Reading side-chain swaps in an antibody against copper resistance protein C

The target is copper resistance protein C, a periplasmic copper-binding protein from Pseudomonas syringae pv. tomato.

Target sequence: HPKLVSSTPAEGSEGAAPAKIELHFSENLVTQFSGAKLVMTAMPGMEHSPMAVKAAVSGGGDPKTMVITPASPLTAGTYKVDWRAVSSDTHPITGSVTFKVK

The binder is an antibody Fv, made of a heavy and a light variable domain.

Starting design: VH: EVQLVQSGAEVKKPGSSVKVSCKASGGTFSELDISWVRQAPGQGLEWMGGIILAIDKTNYAQKFQGRVTITADESTSTAYMELSSLRSEDTAVYYCARSPLDDALLSDSWGQGTLVTVSS VL: NFMLTQPHSVSESPGKTVTISCTRSSGSITSTNVYWYQQRPGSAPTTVIYRDSNRPSGVPDRFSGSIDSSSNSASLTISGLKTEDEADYYCQSLDLIFEEAVFGGGTKLTVL

Predicted starting complex, target first:
Amino acid sequence: HPKLVSSTPAEGSEGAAPAKIELHFSENLVTQFSGAKLVMTAMPGMEHSPMAVKAAVSGGGDPKTMVITPASPLTAGTYKVDWRAVSSDTHPITGSVTFKVK
Amino acid sequence: EVQLVQSGAEVKKPGSSVKVSCKASGGTFSELDISWVRQAPGQGLEWMGGIILAIDKTNYAQKFQGRVTITADESTSTAYMELSSLRSEDTAVYYCARSPLDDALLSDSWGQGTLVTVSS
Amino acid sequence: NFMLTQPHSVSESPGKTVTISCTRSSGSITSTNVYWYQQRPGSAPTTVIYRDSNRPSGVPDRFSGSIDSSSNSASLTISGLKTEDEADYYCQSLDLIFEEAVFGGGTKLTVL
């Protein structure tokens, strides 16, 4: 089963708006059955229902890496990446990474 | 339990397009992983592609890349498959089904099938 | 792409056991998982085996799946055959290069 090994931004981190979000997995992904969705869950001073954020999802040069590229620069707030990873064992694993943008 | 109900049979001319609907009920639509599979008369099953609603991702078999478009409408809990530039070889029964990669292990669901006939 | 080869037809008597083979033409059958589908005449397919050997809810335990790496094949075994088992059976695997599903050609099971 694929496991999330690391991410940039890291889980629970706070920092500048990233140009790209990278997820690094323990196994090669089957790209056509894997991916992620980016949502915003809070603005400064106010939490809200998840709001979809337009982003492109692609593989990295490394088959264990998933790259999420926001369509526009991210504004200050709390963001969550909901991801799905499928490897050759055909067992989908899901998870999330949450980070803040100042 | 998820149930999938498809639109009715269609007769099409070569060169036109067809759009088949697949309405889901009895589950959470936004969590479904839906595949499209076709079967020509007297032939076997052929995977065309699918849509993974939880991550808003479509996927396509290489054979159909450029001719098939899979979409969904969350407000009506309906997935769609559109096949363009139809040829006589596209005459088949088209099925929507929950993907075997769907995280639900209790059962799978297949629509009843939609016959699309392509003739001049 | 690789091919999954199944016998065109098999037949056996009620109460007996039948095995339907599914042989992969190139690359290893063990590189990914195998699924099996049953299609009765005039009906949509249903899954009877997922991820090599698991049964969905409602599928009787007389249906079993197995993998033989030495013959590069998967098998569906149906014991205690019933007339209701008369159907077409398809194996399916994943092509890891093109990242798409590949079905076997299908096997017609006749219960006589």

Binder residues carry H: or L: for their chain, target residues have no prefix, and numbering is sequential along each chain. The site spans two target loops, L29 to S34 and V86 to P92, and the adjoining strand residues G35, A36, K37, D82 and R84. Every structure and every verdict on binding here comes from computation, with nothing measured.

Each round makes its swaps on the template, the best design so far, and only an improvement replaces it. The starting design is the first template.

Round 1 makes L:R51->T and L:E99->S. The arginine rests against H91, while the glutamate lies along V30, T31 and Q32 and hydrogen-bonds to that loop's backbone. On this prediction, the pair would make binding much weaker. L:T51 has no lasting contact, and L:S99 touches Q32 and F33 without the hydrogen bonds. Serine is probably too short to make them, though either swap could be responsible for the drop.

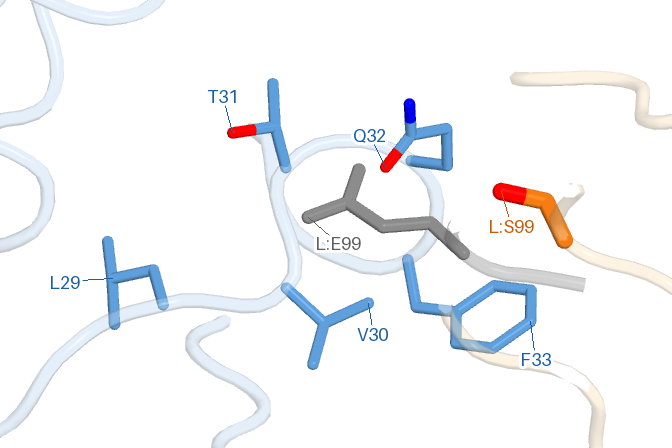
L:E99->S beside target residues L29 to F33, with the old side chain gray, the new one orange and the target's residues blue. Here and below, any dashes link polar atoms that lie close in one sampled model; the description keeps to bonds found in a majority of the models.

Round 2 tries H:I52->W and H:I55->Q. H:I52 sits against F33 and R84, and H:I55 covers G35, A36 and R84. The likely effect is that binding gets far weaker. The complex cannot be modelled reliably, so there are no new contacts to read. Tryptophan may crowd its neighbours, or glutamine may be too polar for its patch.

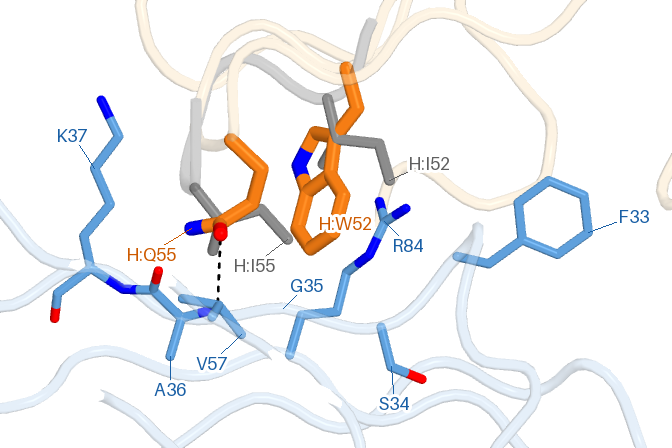
H:I52->W and H:I55->Q with target residues F33 to K37 and R84.

Round 3 pairs H:A54->I with L:F98->A, replacing residues that only graze K37 and Q32, respectively. Introduced into this binder, they are a predicted setback. The backbone of H:I54 bonds to K37, but the hydrogen bonds from H:Y60 to Q32 and from L:T32 to S88 disappear. The binder may sit a little differently on both loops.

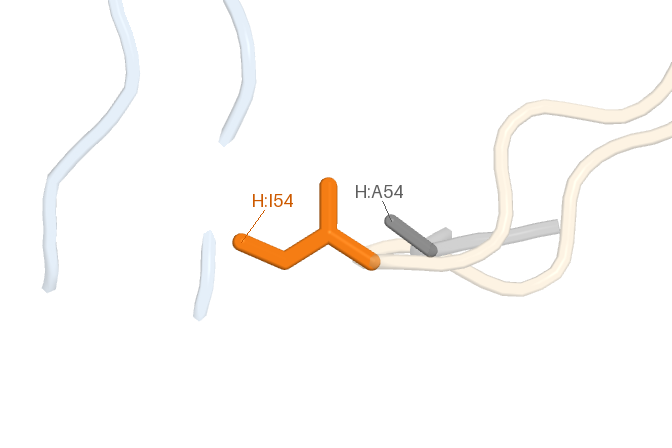
The binder swap H:A54->I in close-up.

Round 4 makes L:N33->Y and L:A101->P. The asparagine touches D89 and hydrogen-bonds to T90, and the alanine has no stable contact. After these swaps, the computed affinity is lower. L:Y33 touches only D89, L:P101 brushes F33, and L:Y35 also loses its bond to T90. Poorer hydrogen bonding around T90 is a plausible cause, but so is the proline's constraint on its loop.

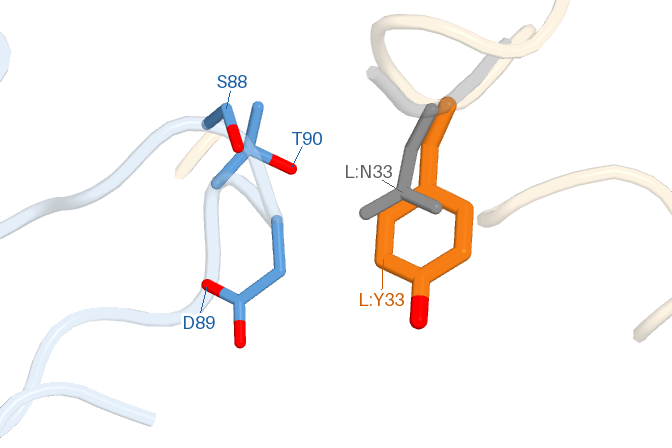
L:N33->Y next to target residues S88, D89 and T90.

Round 5 combines L:S31->G and L:F98->A, whose old side chains skim S88 and Q32, respectively. With both in place, predicted binding falls. The new residues also make only glancing contact, while hydrogen bonds elsewhere to Q32, S88 and T90 vanish. Both rounds containing L:F98->A fare worse, which suggests that the phenylalanine supports its loop, although neither isolates it.

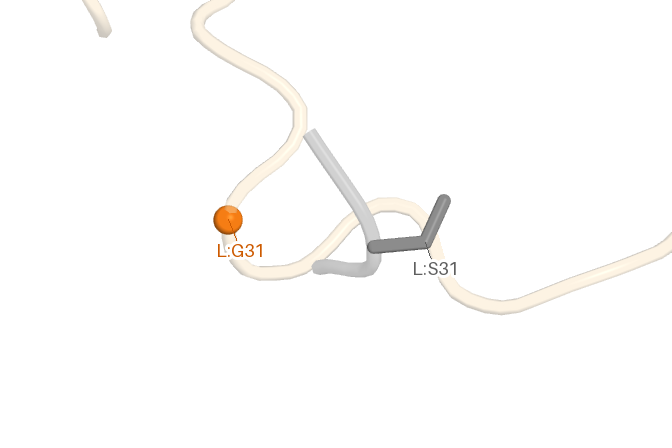
L:S31->G, with the old binder laid onto the new pose.

Round 6 brings H:A54->S, H:T58->E and L:E99->Q. The alanine grazes K37, the threonine has no regular partner, and the glutamate holds V30 to Q32. Think of this set as neutral for predicted binding. H:S54 bonds to K37 through its backbone, H:E58 brushes Q32, and L:Q99 keeps the bonds to the loop backbone while adding one to the T31 side chain. Glutamine has glutamate's reach, so length and hydrogen bonding seem to matter more here than charge.

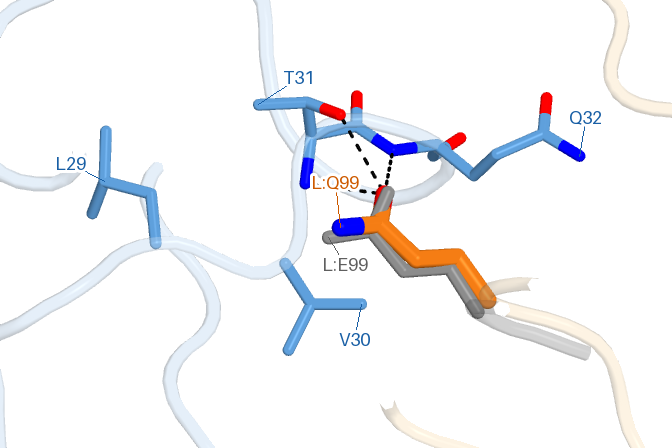
L:E99->Q against target residues L29 to Q32.

Round 7, still on the starting design, makes H:K57->L and L:T32->S. The lysine touches Q32 and bonds to the backbone of T31 and S34, and the threonine bonds to the backbone of S88. On this prediction, the swaps would make binding stronger, and both enter the template. H:L57 lies against F33 and S34, while L:S32 scarcely reaches S88. Elsewhere H:D103 bonds to T90, H:A104 meets P92, and L:R51 bonds to the D89 backbone. The gain may come from nonpolar packing at F33 or from this new fit on the other loop.

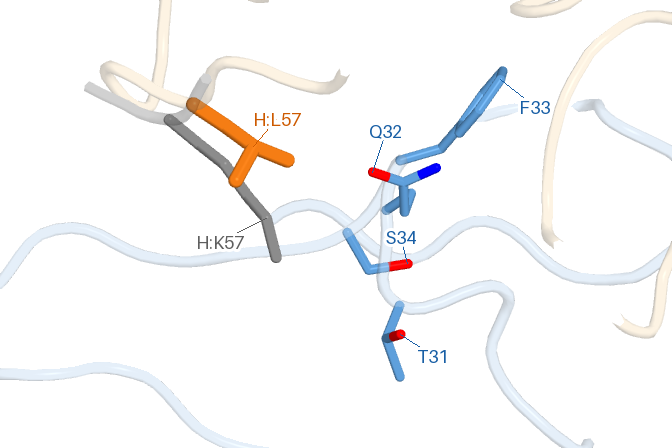
H:K57->L beside target residues T31 to S34.

Round 8 introduces H:I55->Y, L:S31->Y and L:S32->Y. The isoleucine covers G35, A36 and R84, and both serines skim S88. The likely effect is that binding gets neither stronger nor weaker. H:Y55 reaches W83 and both light-chain tyrosines settle against S88, but L:L96 leaves S88 and L:R51 loses its bond to D89. The larger rings appear to trade old contacts for new ones.

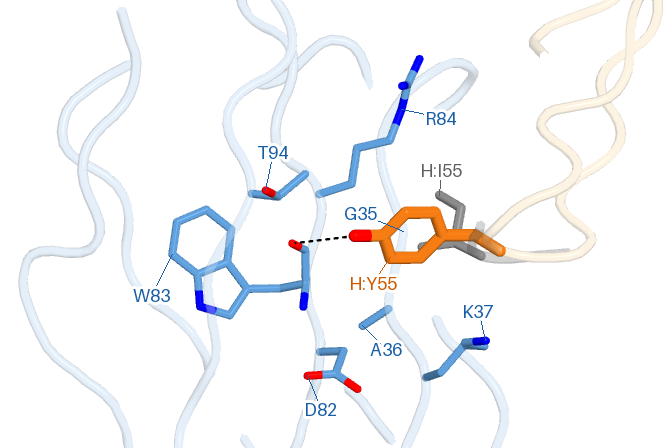
H:I55->Y among target residues G35 to K37 and D82 to R84.

Round 9 makes H:I52->E, H:L57->H and L:L96->R. H:I52 touches F33 and R84, H:L57 touches F33 and S34, and L:L96 touches S88. Introduced into this binder, the trio is a large predicted setback, and no trustworthy pose emerges. Putting polar or charged groups where hydrocarbon packs probably costs too much in lost hydration, though no single swap can be blamed.

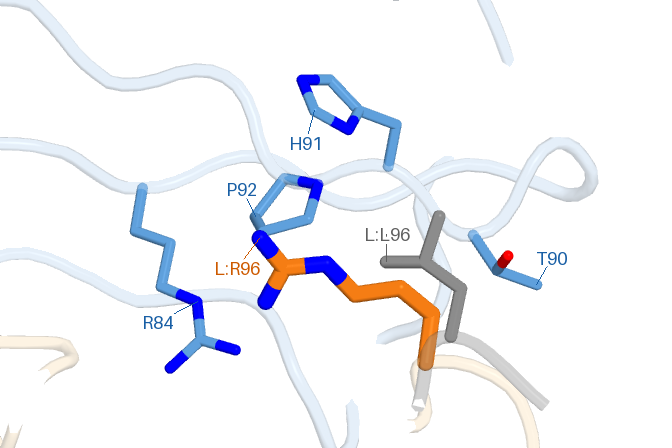
L:L96->R with target residues R84 and T90 to P92, the old binder laid onto the new pose.

Round 10 applies H:A54->S and L:E99->Q. In this template the alanine's backbone bonds to K37, and the glutamate grips V30 to Q32. After the swaps, the modelled affinity is about the same. H:S54 only brushes K37 and R84, while L:Q99 preserves the glutamate's hydrogen bonds, again suggesting that the amide can stand in for the acid.

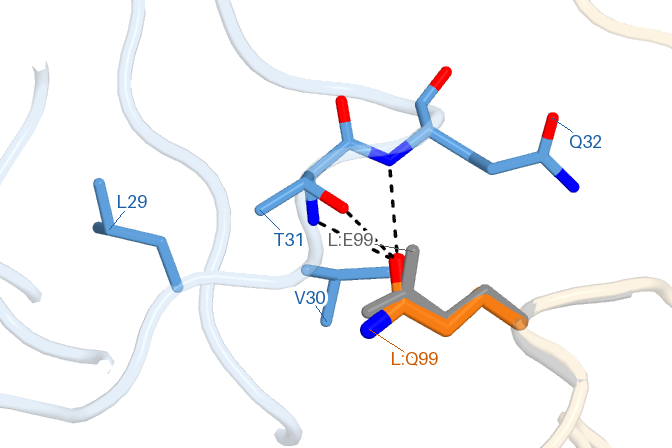
L:E99->Q alongside target residues L29 to Q32.

Round 11 tries H:I55->V and L:N33->Y. The isoleucine lies over G35, A36 and R84, and the asparagine now bonds to the D89 backbone. With these in place, predicted binding stays level. H:V55 covers the same patch, and L:Y33 leans on D89. Unlike in round 4, the asparagine has no bond to T90 to lose and no proline comes along, and either difference may explain the tolerance.

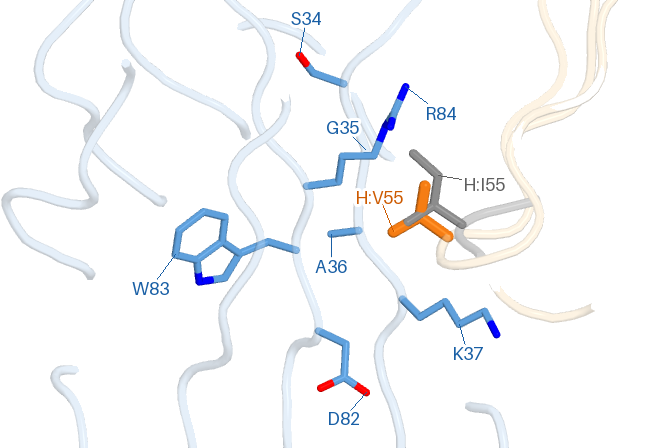
H:I55->V over target residues S34 to K37 and D82 to R84.

Round 12 joins H:A54->S and H:I55->V, at the backbone bond to K37 and the packing over G35, A36 and R84. Think of the pair as an upgrade to predicted binding, and both are carried forward. The new residues keep the same partners, so the contacts do not explain the gain. Each swap has already appeared in a neutral round, so the benefit may depend on having these neighbours change together.

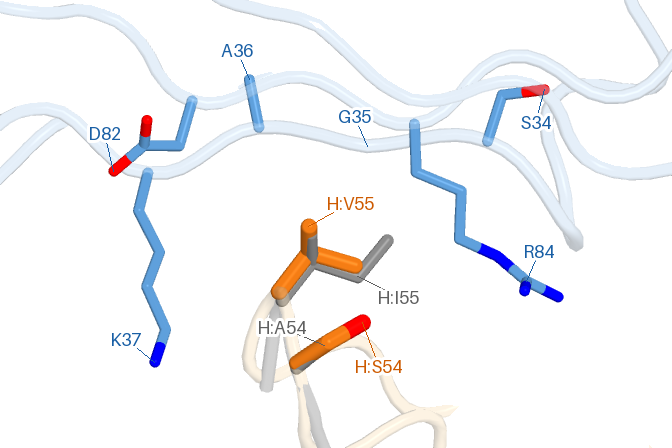
H:A54->S and H:I55->V near target residues S34 to K37, D82 and R84.

Round 13 makes L:S32->T and L:E99->Q. The serine grazes S88, and the glutamate holds V30 to Q32. On this prediction, the swaps would make binding no different. L:T32 regains its bond to the S88 backbone and L:Q99 keeps the loop contacts, while H:D56 loses a salt bridge that the template makes with K37. Gains and losses may cancel.

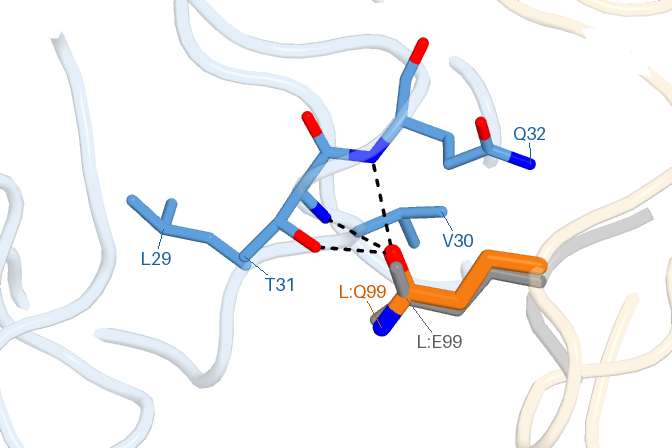
L:E99->Q facing target residues L29 to Q32.

Round 14 pairs H:L105->Q with L:R51->K. The leucine rests on T90, and the arginine bonds to the D89 backbone. The likely effect is that binding gets much weaker. H:Q105 finds no lasting partner, L:K51 only skims H91, and contacts from H:W47 to F33 and H:D56 to K37 are lost. Lysine keeps the charge but lacks arginine's broad hydrogen-bonding head. Round 1 also points to L:R51, although losing the leucine could matter as much.

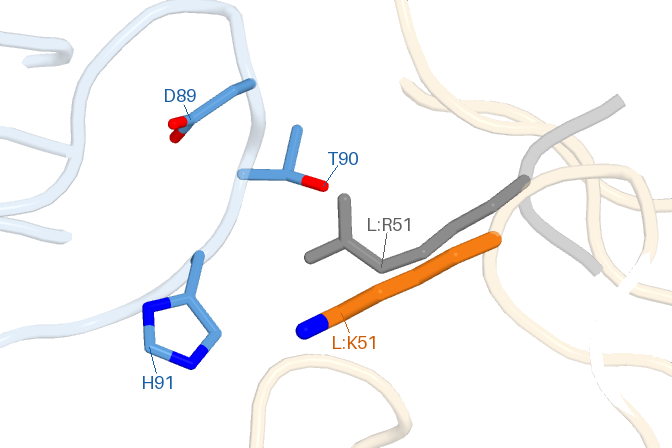
L:R51->K beside target residues D89, T90 and H91.

Round 15 makes H:L57->T and H:L105->V. The first leucine touches F33 and S34, the second T90. Introduced into this binder, they are a neutral change for predicted binding. H:T57 shifts to G35, and H:V105 keeps T90 while reaching F33. Set against round 14, this suggests that a smaller side chain serves at H:105 if it stays nonpolar.

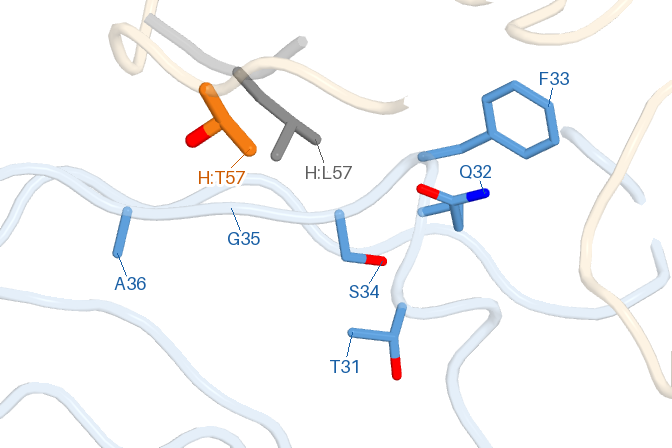
H:L57->T along target residues T31 to A36.

Round 16 combines H:L32->S and L:E99->T. The leucine has no stable target contact, while the glutamate bonds to T31 and Q32 and touches V30. After these swaps, the expected affinity is lower. H:S32 likewise has no partner, and L:T99 holds V30 and Q32 but loses T31. As in round 1, a short side chain seems unable to reach the loop backbone, though removing the leucine could also unsettle the antibody itself.

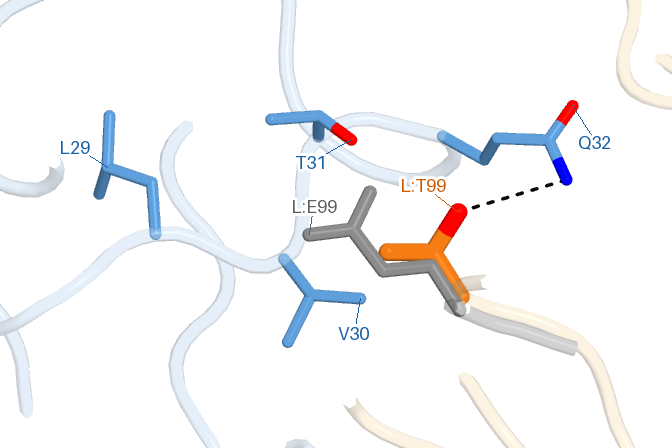
L:E99->T with target residues L29 to Q32.

Round 17 tries H:V55->I and H:L57->K, both returns to starting residues. The valine covers G35, A36 and R84, and the leucine meets F33 and S34. With these in place, modelled binding stays level, so the template keeps valine and leucine. H:I55 covers the same patch, and H:K57 touches Q32 and bonds to the T31 and S34 backbone. H:57 apparently works through either packing or hydrogen bonds, a caution against crediting leucine alone for round 7.

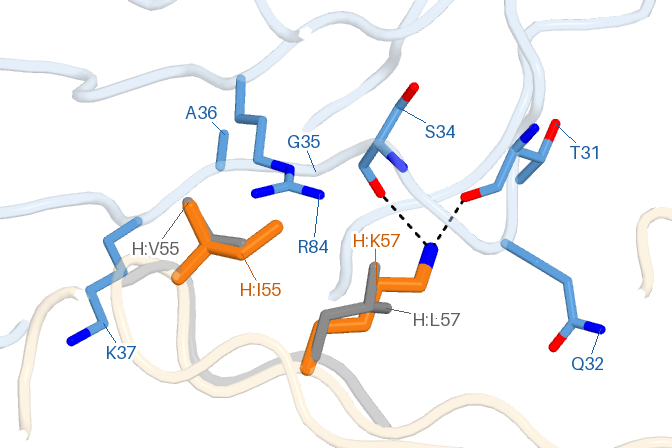
H:V55->I and H:L57->K with target residues T31, Q32, S34 to K37 and R84.

Round 19 follows the same template as round 18, which makes H:V55->E and H:D103->T. The valine lies over G35, A36 and R84, and the aspartate hydrogen-bonds to T90. Think of the round 18 pair as a steep downgrade to predicted binding. The binder has no dependable placement, so any reason is tentative. Despite the nearby R84 and K37, glutamate may be burying a charge against G35 and A36, and the change at H:D103 may add to the cost.

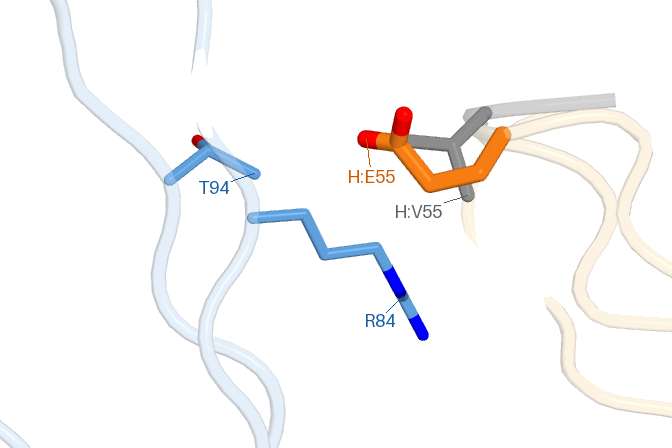
H:V55->E with target residues R84 and T94, the old binder laid onto the new pose.

Round 19 makes H:L57->K, H:L101->P and L:E99->Q. H:L57 meets F33 and S34, H:L101 grazes P92, and the glutamate holds V30 to Q32. On this prediction, the set would make binding stronger, and all three join the template. H:K57 touches Q32 and bonds to the T31 backbone, L:Q99 bonds to T31 and Q32, and H:P101 still only grazes P92. Since the lysine and glutamine appear in neutral rounds, proline may be helping by stiffening its loop, but no variant isolates it.

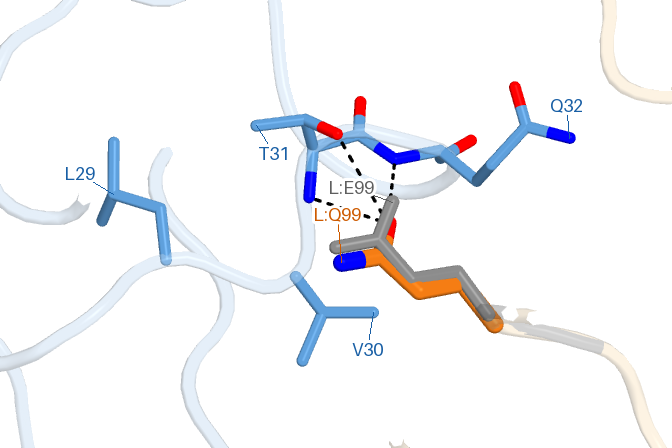
L:E99->Q near target residues L29 to Q32.

This template is the best design of the series, and its predicted binding is far stronger than that of the start. It differs by H:A54->S, H:I55->V, H:L101->P, L:T32->S and L:E99->Q, and its interface is modelled with confidence.

Final design: VH: EVQLVQSGAEVKKPGSSVKVSCKASGGTFSELDISWVRQAPGQGLEWMGGIILSVDKTNYAQKFQGRVTITADESTSTAYMELSSLRSEDTAVYYCARSPPDDALLSDSWGQGTLVTVSS VL: NFMLTQPHSVSESPGKTVTISCTRSSGSITSSNVYWYQQRPGSAPTTVIYRDSNRPSGVPDRFSGSIDSSSNSASLTISGLKTEDEADYYCQSLDLIFQEAVFGGGTKLTVL

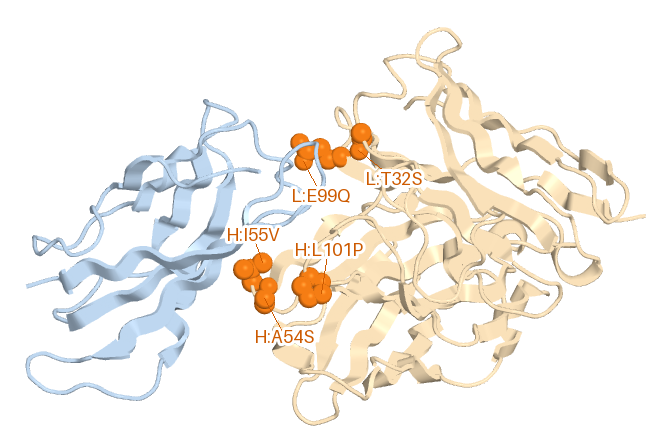
The whole final complex, with the target pale blue, the binder pale orange and side chains that differ from the start as orange spheres.

The predictions favor a nonpolar centre, with H:W47, H:I52 and L:L94 around F33 and a compact valine or isoleucine at H:55 over G35, A36 and R84. Beside it, the acidic H:D33 and H:D56 form salt bridges with R84 and K37, respectively. The loop at T31 and Q32 suits long hydrogen-bonding side chains, with glutamine or glutamate at L:99 supported by H:N59, while H:57 accepts lysine, leucine or threonine.

On the other loop, the favored design uses L:N33 and L:R51 to bond to the D89 backbone and L:Y35 to bond to T90. Nonpolar packing comes from L:L96 on S88, H:L105 on T90 and H:A104 on V86 and P92, with proline nearby at H:101.

Because the swaps come in groups, the warnings are inferences. The predictions argue against bulk or charge at H:52, glutamate or glutamine at H:55, glutamine at H:105, short side chains at L:99, alanine at L:98 and replacing L:R51.